Client: What do we start with, and how does it sit?

The target is a BFN domain-containing protein from Synergistales: MPDSPVLGYITVNADGDGFRGAALVVDHRGIPLDFRYTDAVSPTRLERVLYGDALEIYVREEVILGSLLDAVEESPNIWICGDRHLLEPVSNRAKCLAVTLEGANRNSLEEPGALSPMPEEGYYLLQVSLMGPPCRLSVLSESDSSKAASILVDAGATMDVLEPFNRIDRAIESLE

The starting design is a 76-residue minibinder: MEKFILDKEEAKKVAKAFKEAGFSGYSNNSDSFDEEEIDYDEDNFALYLSKDVDGFTIMAAIKKKGDNWVLYLQVR

Consultant: The binder lays its sheet against target loops and a short helical stretch. Its Met1, Tyr48, Met59, Ala61, Tyr72 and Gln74 surround the target's Met131. On one side, binder Asn44 meets Asn107, Lys63 hydrogen-bonds to Ser108 and the Leu130 backbone, and Lys65 forms a salt bridge with Glu110. On the other, binder Gln74 and Arg76 hydrogen-bond to the backbone of Ala157 and Gly156, respectively.

Every residue I mention above 100 is the target's, and the rest are the binder's. Structures and outcomes here are all predictions, with no measurements behind them. Each trial alters the best design so far, the incumbent, and is compared with it.

Client: Does K63E make the binder less effective?

Consultant: Yes, it is predicted to be less effective. Lys63, on strand 4, hydrogen-bonds to Ser108 and the Leu130 backbone, while the glutamate variant has no reliable placement. A carboxylate cannot donate hydrogen bonds, which may be what this spot requires. The starting design stays.

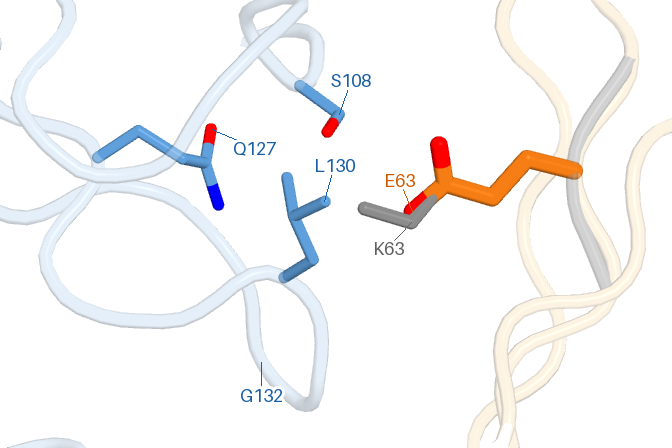
K63E laid onto the earlier pose near Ser108 and Leu130, with the old side chain gray, the new one orange and target residues blue. Dashes in these pictures mark polar contacts in a single prediction; the description keeps to bonds found in a majority of the models.

Client: Would K63H compromise the hold on the target?

Consultant: Unlikely; the modelled hold tightens. His63 keeps both hydrogen-bond partners and rests against Leu130 instead of Ser108. Its ring plausibly combines a donor with a flat packing surface. Elsewhere, Tyr26 meets Pro133, Asn28 bonds to Asn107 and Lys65 to the Glu110 backbone, while Met1 leaves Leu130. This becomes the incumbent.

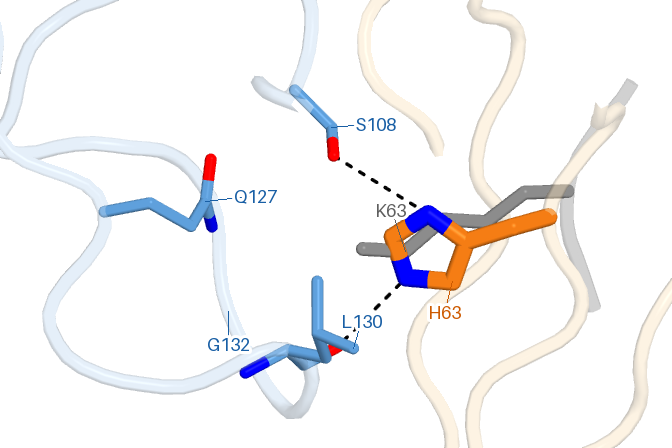
K63H beside the target's Ser108 and Leu130.

Client: Suppose I say Y72M impairs recognition. True?

Consultant: True, predicted recognition suffers badly. Tyr72, on strand 5, lies against Leu130; with methionine, no dependable complex emerges. A flexible chain may be a poor substitute for a broad, rigid ring.

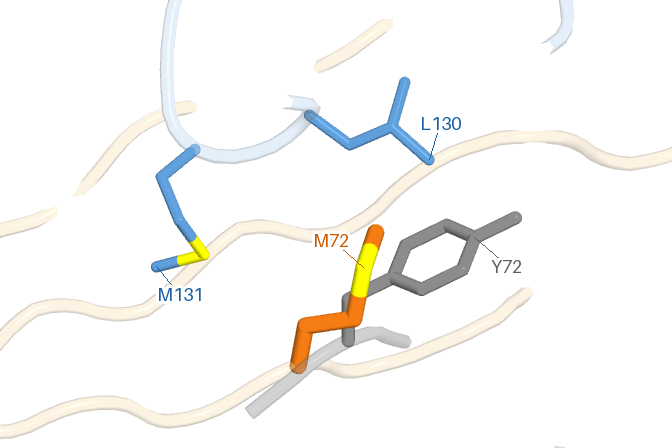
Y72M beside the target's Leu130 and Met131.

Client: I only have budget for improvements. Does Y48S with R76N qualify?

Consultant: It doesn't; computed binding falls sharply. Tyr48, on strand 3, covers Met131, Gly132 and Pro133, while Arg76, on strand 5, bonds to the Gly156 backbone and touches Met159. Both replacements are smaller and polar, and the binder finds no convincing position. This trial cannot divide the blame.

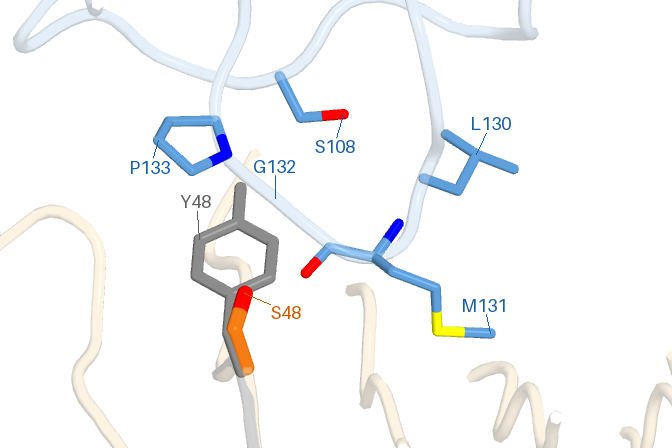
Y48S laid onto the earlier pose near Met131, Gly132 and Pro133.

Client: Does N28H with Y48N make the association less stable?

Consultant: Yes, much less stable in the prediction. The changes replace a loop asparagine bonded to Asn107 and the ring over Met131 through Pro133, leaving the pose uncertain. Asparagine seems ill suited to that largely nonpolar patch, but His28 could also contribute.

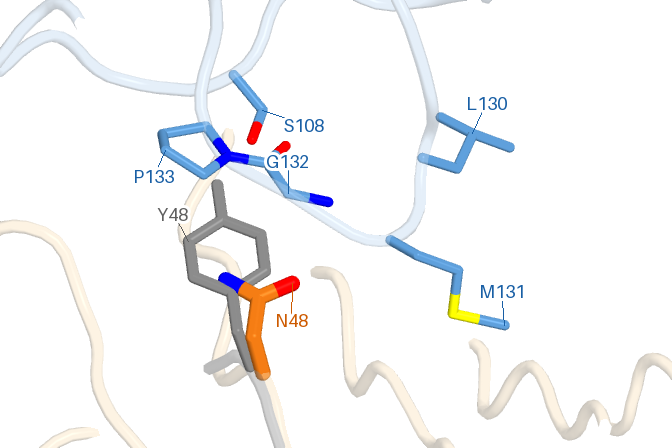
Y48N beside the target's Met131, Gly132 and Pro133.

Client: True or false: Y48L alone outperforms the incumbent.

Consultant: False, it is expected to underperform by a wide margin. Tyrosine's contacts with Met131 through Pro133 give way to an unresolved pose. Leucine is hydrophobic, so I infer that this stretch also needs a ring's reach or flatness.

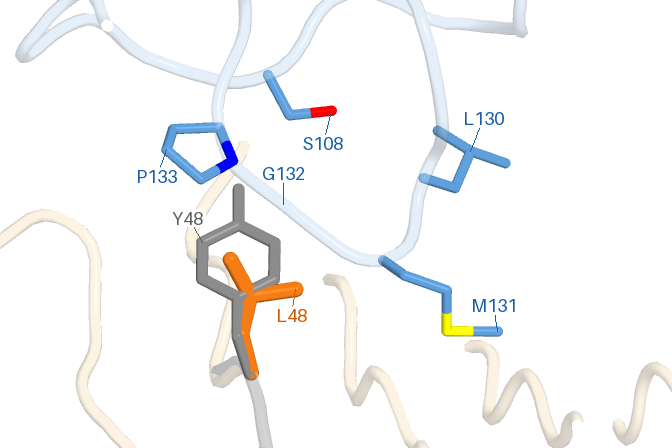
Y48L laid onto the earlier pose near Met131, Gly132 and Pro133.

Client: Does Y48L together with R76K make the binder less effective?

Consultant: Yes, far less effective, as modelled. Lysine preserves the charge of Arg76, which contacts Gly156 and Met159, but again no trustworthy pose appears. Y48L alone already does that, so we learn only that Lys76 does not rescue it.

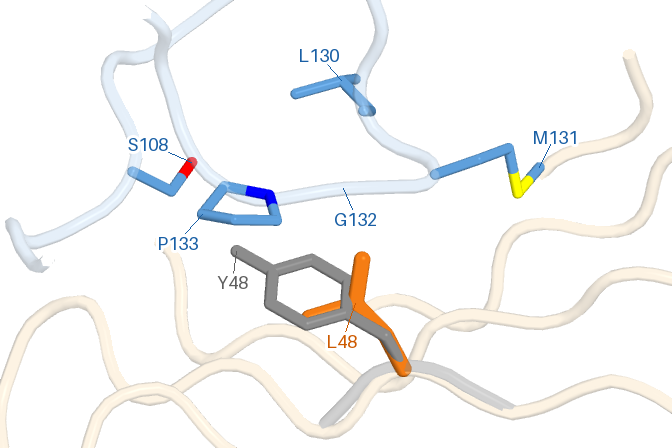
Y48L, from the paired change, laid onto the earlier pose near Met131 and Pro133.

Client: Would K65H compromise the hold?

Consultant: Yes, the predicted hold loosens. Lys65, on strand 4, offers Glu110 a salt bridge and a hydrogen bond to its backbone. His65 merely leans on that residue, probably because it is shorter and mostly uncharged. The incumbent still carries only K63H.

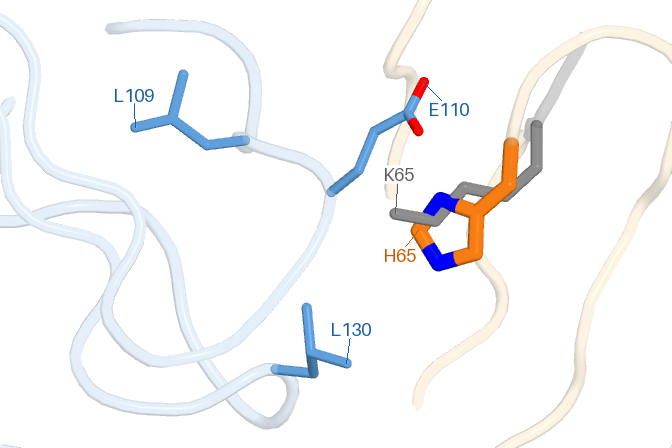
K65H beside the target's Leu109 and Glu110.

Client: My next statement is that Y48F impairs recognition. True?

Consultant: Not true; predicted recognition improves. Phe48 covers Met131, Gly132 and Pro133 just as tyrosine does, suggesting that the ring matters and the hydroxyl is dispensable. Asn28 trades its hydrogen bond to Asn107 for bonds to Ser108 and the Arg106 backbone, while His63 loses its bond to Ser108. Y48F joins K63H in the incumbent.

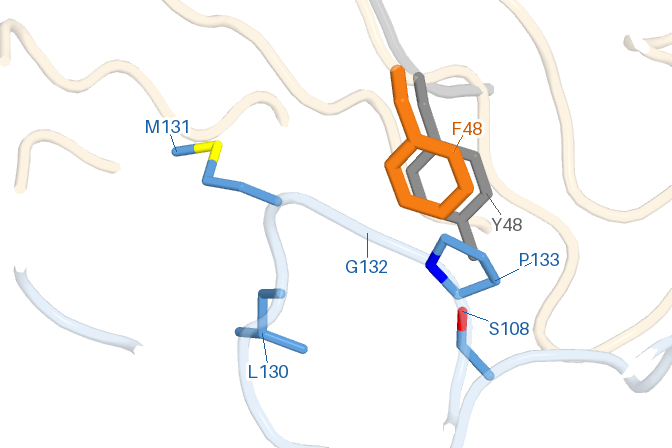
Y48F beside the target's Met131, Gly132 and Pro133.

Client: Does E36I earn a place in my budget?

Consultant: It doesn't; computed binding goes down. Neither glutamate nor isoleucine at this position in helix 2 keeps in touch with the target. Asn28 loses its bonds to Arg106 and Ser108, so the effect may be indirect, though the contacts don't show how.

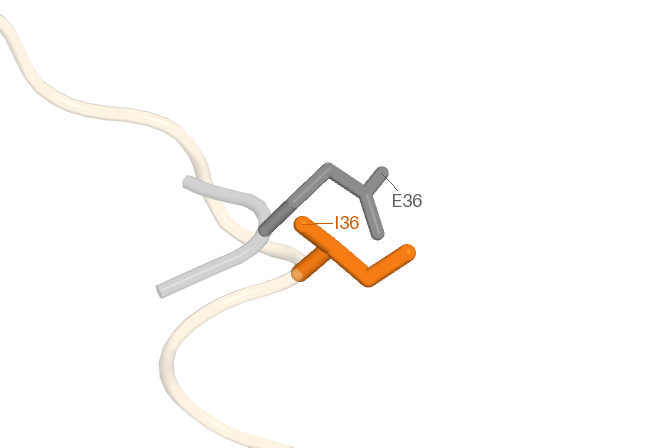
E36I, with no target residue close enough to draw.

Client: Does F45L make the association less stable?

Consultant: Yes, the modelled association is far less stable. Phe45, on strand 3, only grazes Asn107, and Leu45 has no lasting target contact. Asn44 gains contact with Asn107, but Asn28 loses its grip on Arg106, Asn107 and Ser108. Perhaps the phenylalanine supports the structure that positions Asn28.

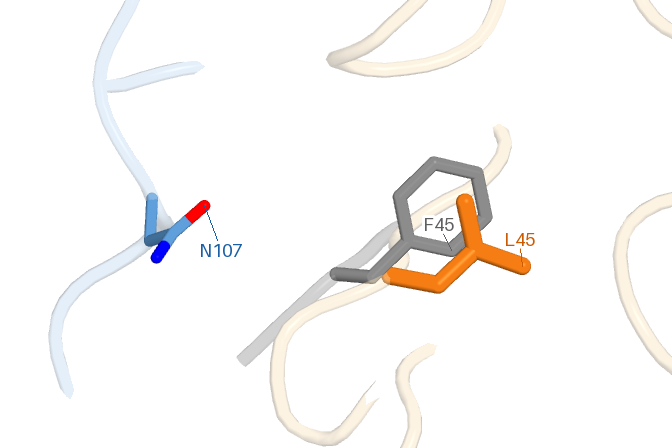
F45L near the target's Asn107.

Client: True or false: N28D outperforms the incumbent.

Consultant: False, it is predicted to underperform. Asp28 still touches Asn107 and bonds to Ser108, even adding a bond to that serine's backbone, but the bond to the Arg106 backbone disappears. The likely reason is that asparagine's amide can donate a hydrogen bond, while aspartate only accepts.

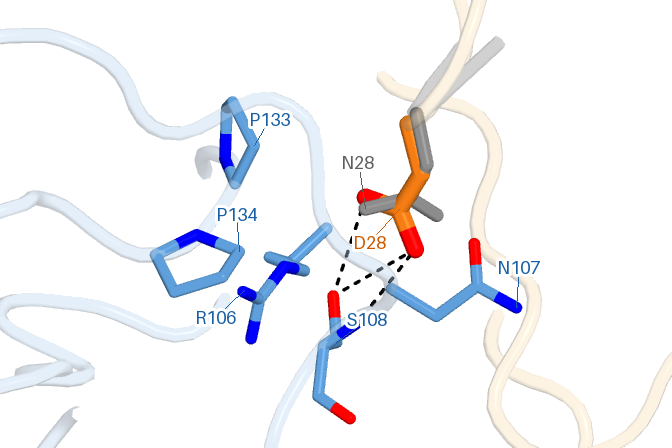
N28D beside the target's Arg106, Asn107 and Ser108.

Client: Does F48V make the binder less effective?

Consultant: Yes, its predicted effectiveness drops steeply. Valine generally suits strands, but it is probably too short to span Met131 through Pro133 as phenylalanine does. The variant settles into no credible pose.

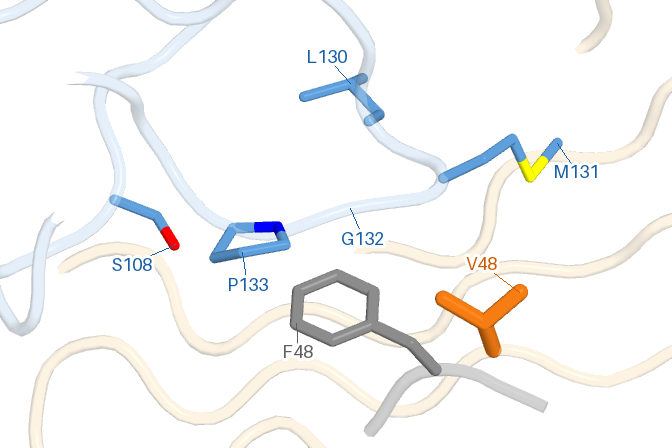
F48V beside the target's Met131, Gly132 and Pro133.

Client: Would S30G with N44G compromise the hold?

Consultant: Unlikely; the hold is expected to tighten. Loop position 30 has no steady target contact before or after. Position 44, on strand 3, keeps its backbone-to-backbone hydrogen bond with Ser108, which needs no side chain. Lys65 actually loses its salt bridge, so the contacts don't explain the gain. Glycine may let the backbone settle more comfortably, but neither change can be credited alone. Both enter the incumbent.

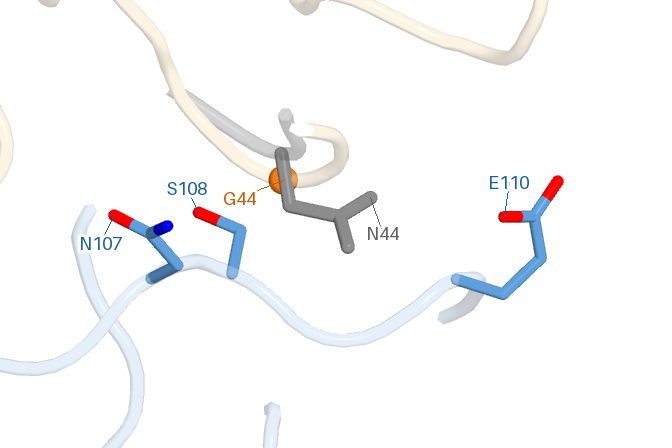
N44G beside the target's Asn107 and Ser108.

Client: Say I claim Y72L impairs recognition. True?

Consultant: True, recognition is impaired in the prediction. Leu72 still touches Leu130, as tyrosine does, but Asn28 loses its bond to Ser108. Taken with the methionine result, this suggests that a nonpolar chain does not fully replace tyrosine here.

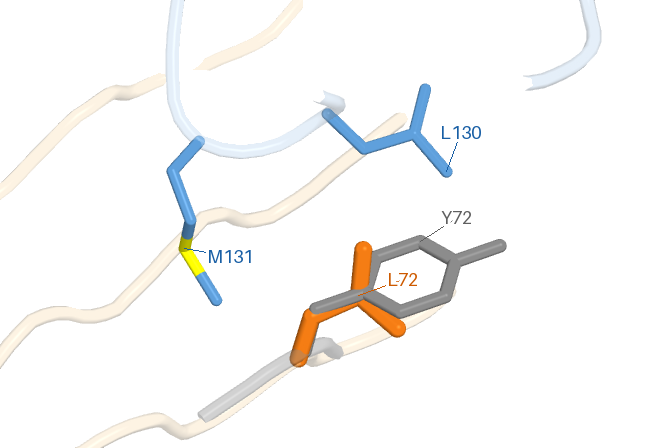
Y72L beside the target's Leu130 and Met131.

Client: Does F48I qualify for my budget?

Consultant: It doesn't; modelled binding falls a long way. Ile48 retains Met131 and Gly132 but misses Pro133. Arg76 gains a bond to Ser129, while Asn28 loses its contacts with Arg106 through Ser108. Without a ring reaching the proline, the binder may sit differently.

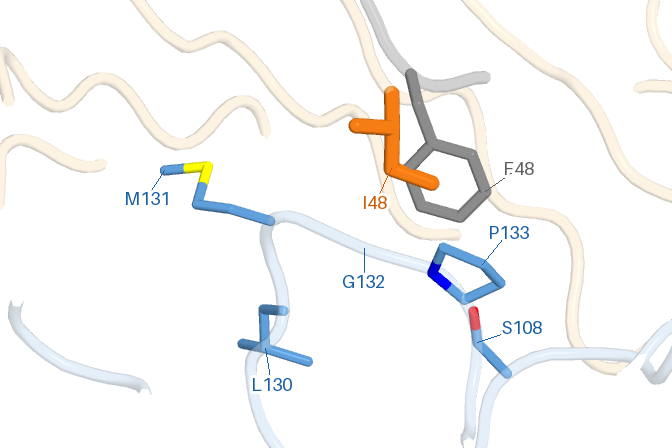
F48I beside the target's Met131, Gly132 and Pro133.

Client: Does A60E with L73E make the association less stable?

Consultant: Yes, predicted stability is far lower. Ala60 and Leu73, on strands 4 and 5, only brush Met131, and the variant has no well-defined pose. Strand side chains alternate sides, so these probably point toward the binder's core, where charges could disrupt the fold. Either change could be responsible.

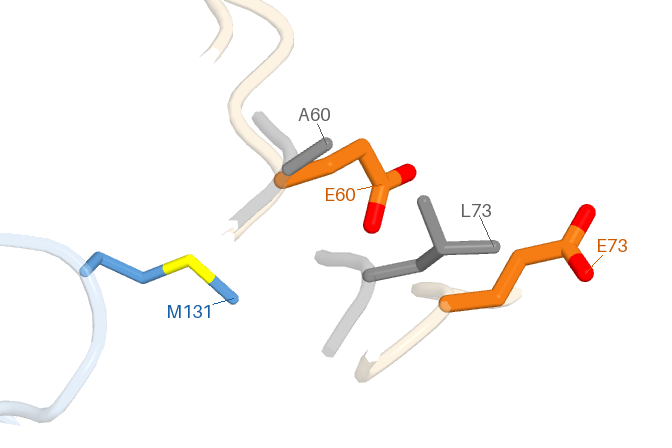
A60E and L73E laid onto the earlier pose near Met131.

Client: True or false: H63K outperforms the incumbent.

Consultant: False, it is expected to underperform badly. His63 rests on Leu130 and bonds to its backbone, whereas restoring lysine leaves the placement in doubt. Lysine does make contacts in the starting design, so the intervening changes may have increased reliance on histidine.

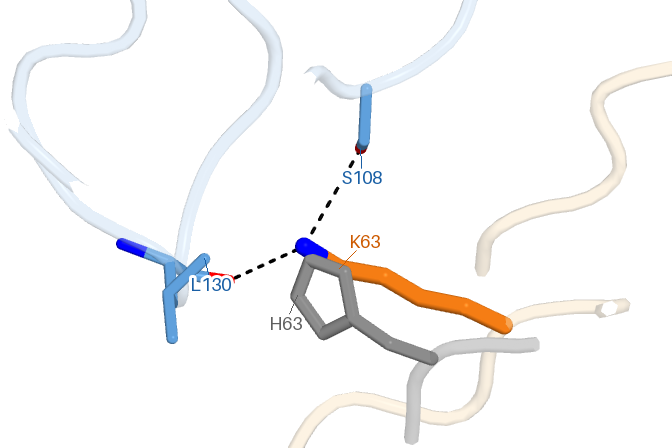
H63K beside the target's Ser108 and Leu130.

Client: Which design comes out best overall?

Consultant: The one carrying S30G, N44G, Y48F and K63H. It is predicted to bind far better than the start, with a confidently modelled interface.

Its sequence is: MEKFILDKEEAKKVAKAFKEAGFSGYSNNGDSFDEEEIDYDEDGFALFLSKDVDGFTIMAAIHKKGDNWVLYLQVR

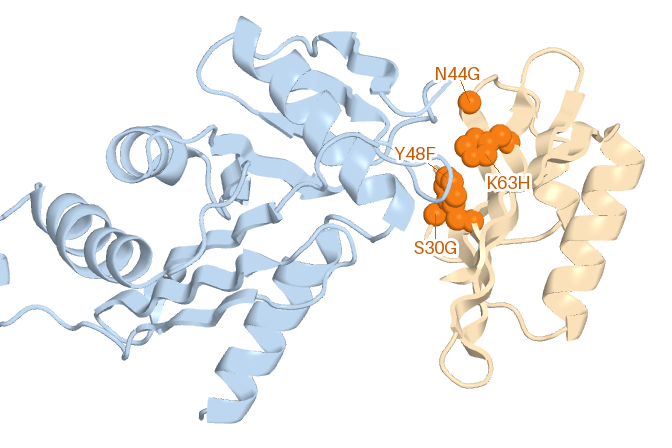
The final complex, with the target pale blue, the binder pale orange and side chains that differ from the start as orange spheres.

Client: So what does this target want from a binder?

Consultant: The predictions favor an aromatic ring at binder position 48, preferably phenylalanine, spanning the target's Met131 through Pro133. Met1, Met59 and Ala61 also surround Met131, and Tyr26 meets Pro133. At Leu130, they favor Tyr72 for packing and His63 for both packing and a backbone hydrogen bond.

Along Arg106 through Ser108, they favor the neutral amide of Asn28, alongside hydrogen bonds from Glu42, Asp43 and Gly44, with glycines at 30 and 44 supported only as a pair. Lysine at 65 suits Glu110 better than histidine, although the best design keeps only the backbone bond. Gln74 and Arg76 hold the helical edge, but neither is tested alone.

They disfavor nonaromatic residues at 48, methionine or leucine at 72, acids at 28 or 63, a return to lysine at 63, and paired glutamates at 60 and 73. They also favor leaving Phe45 and Glu36 in place, since even residues with little or no target contact can affect predicted binding.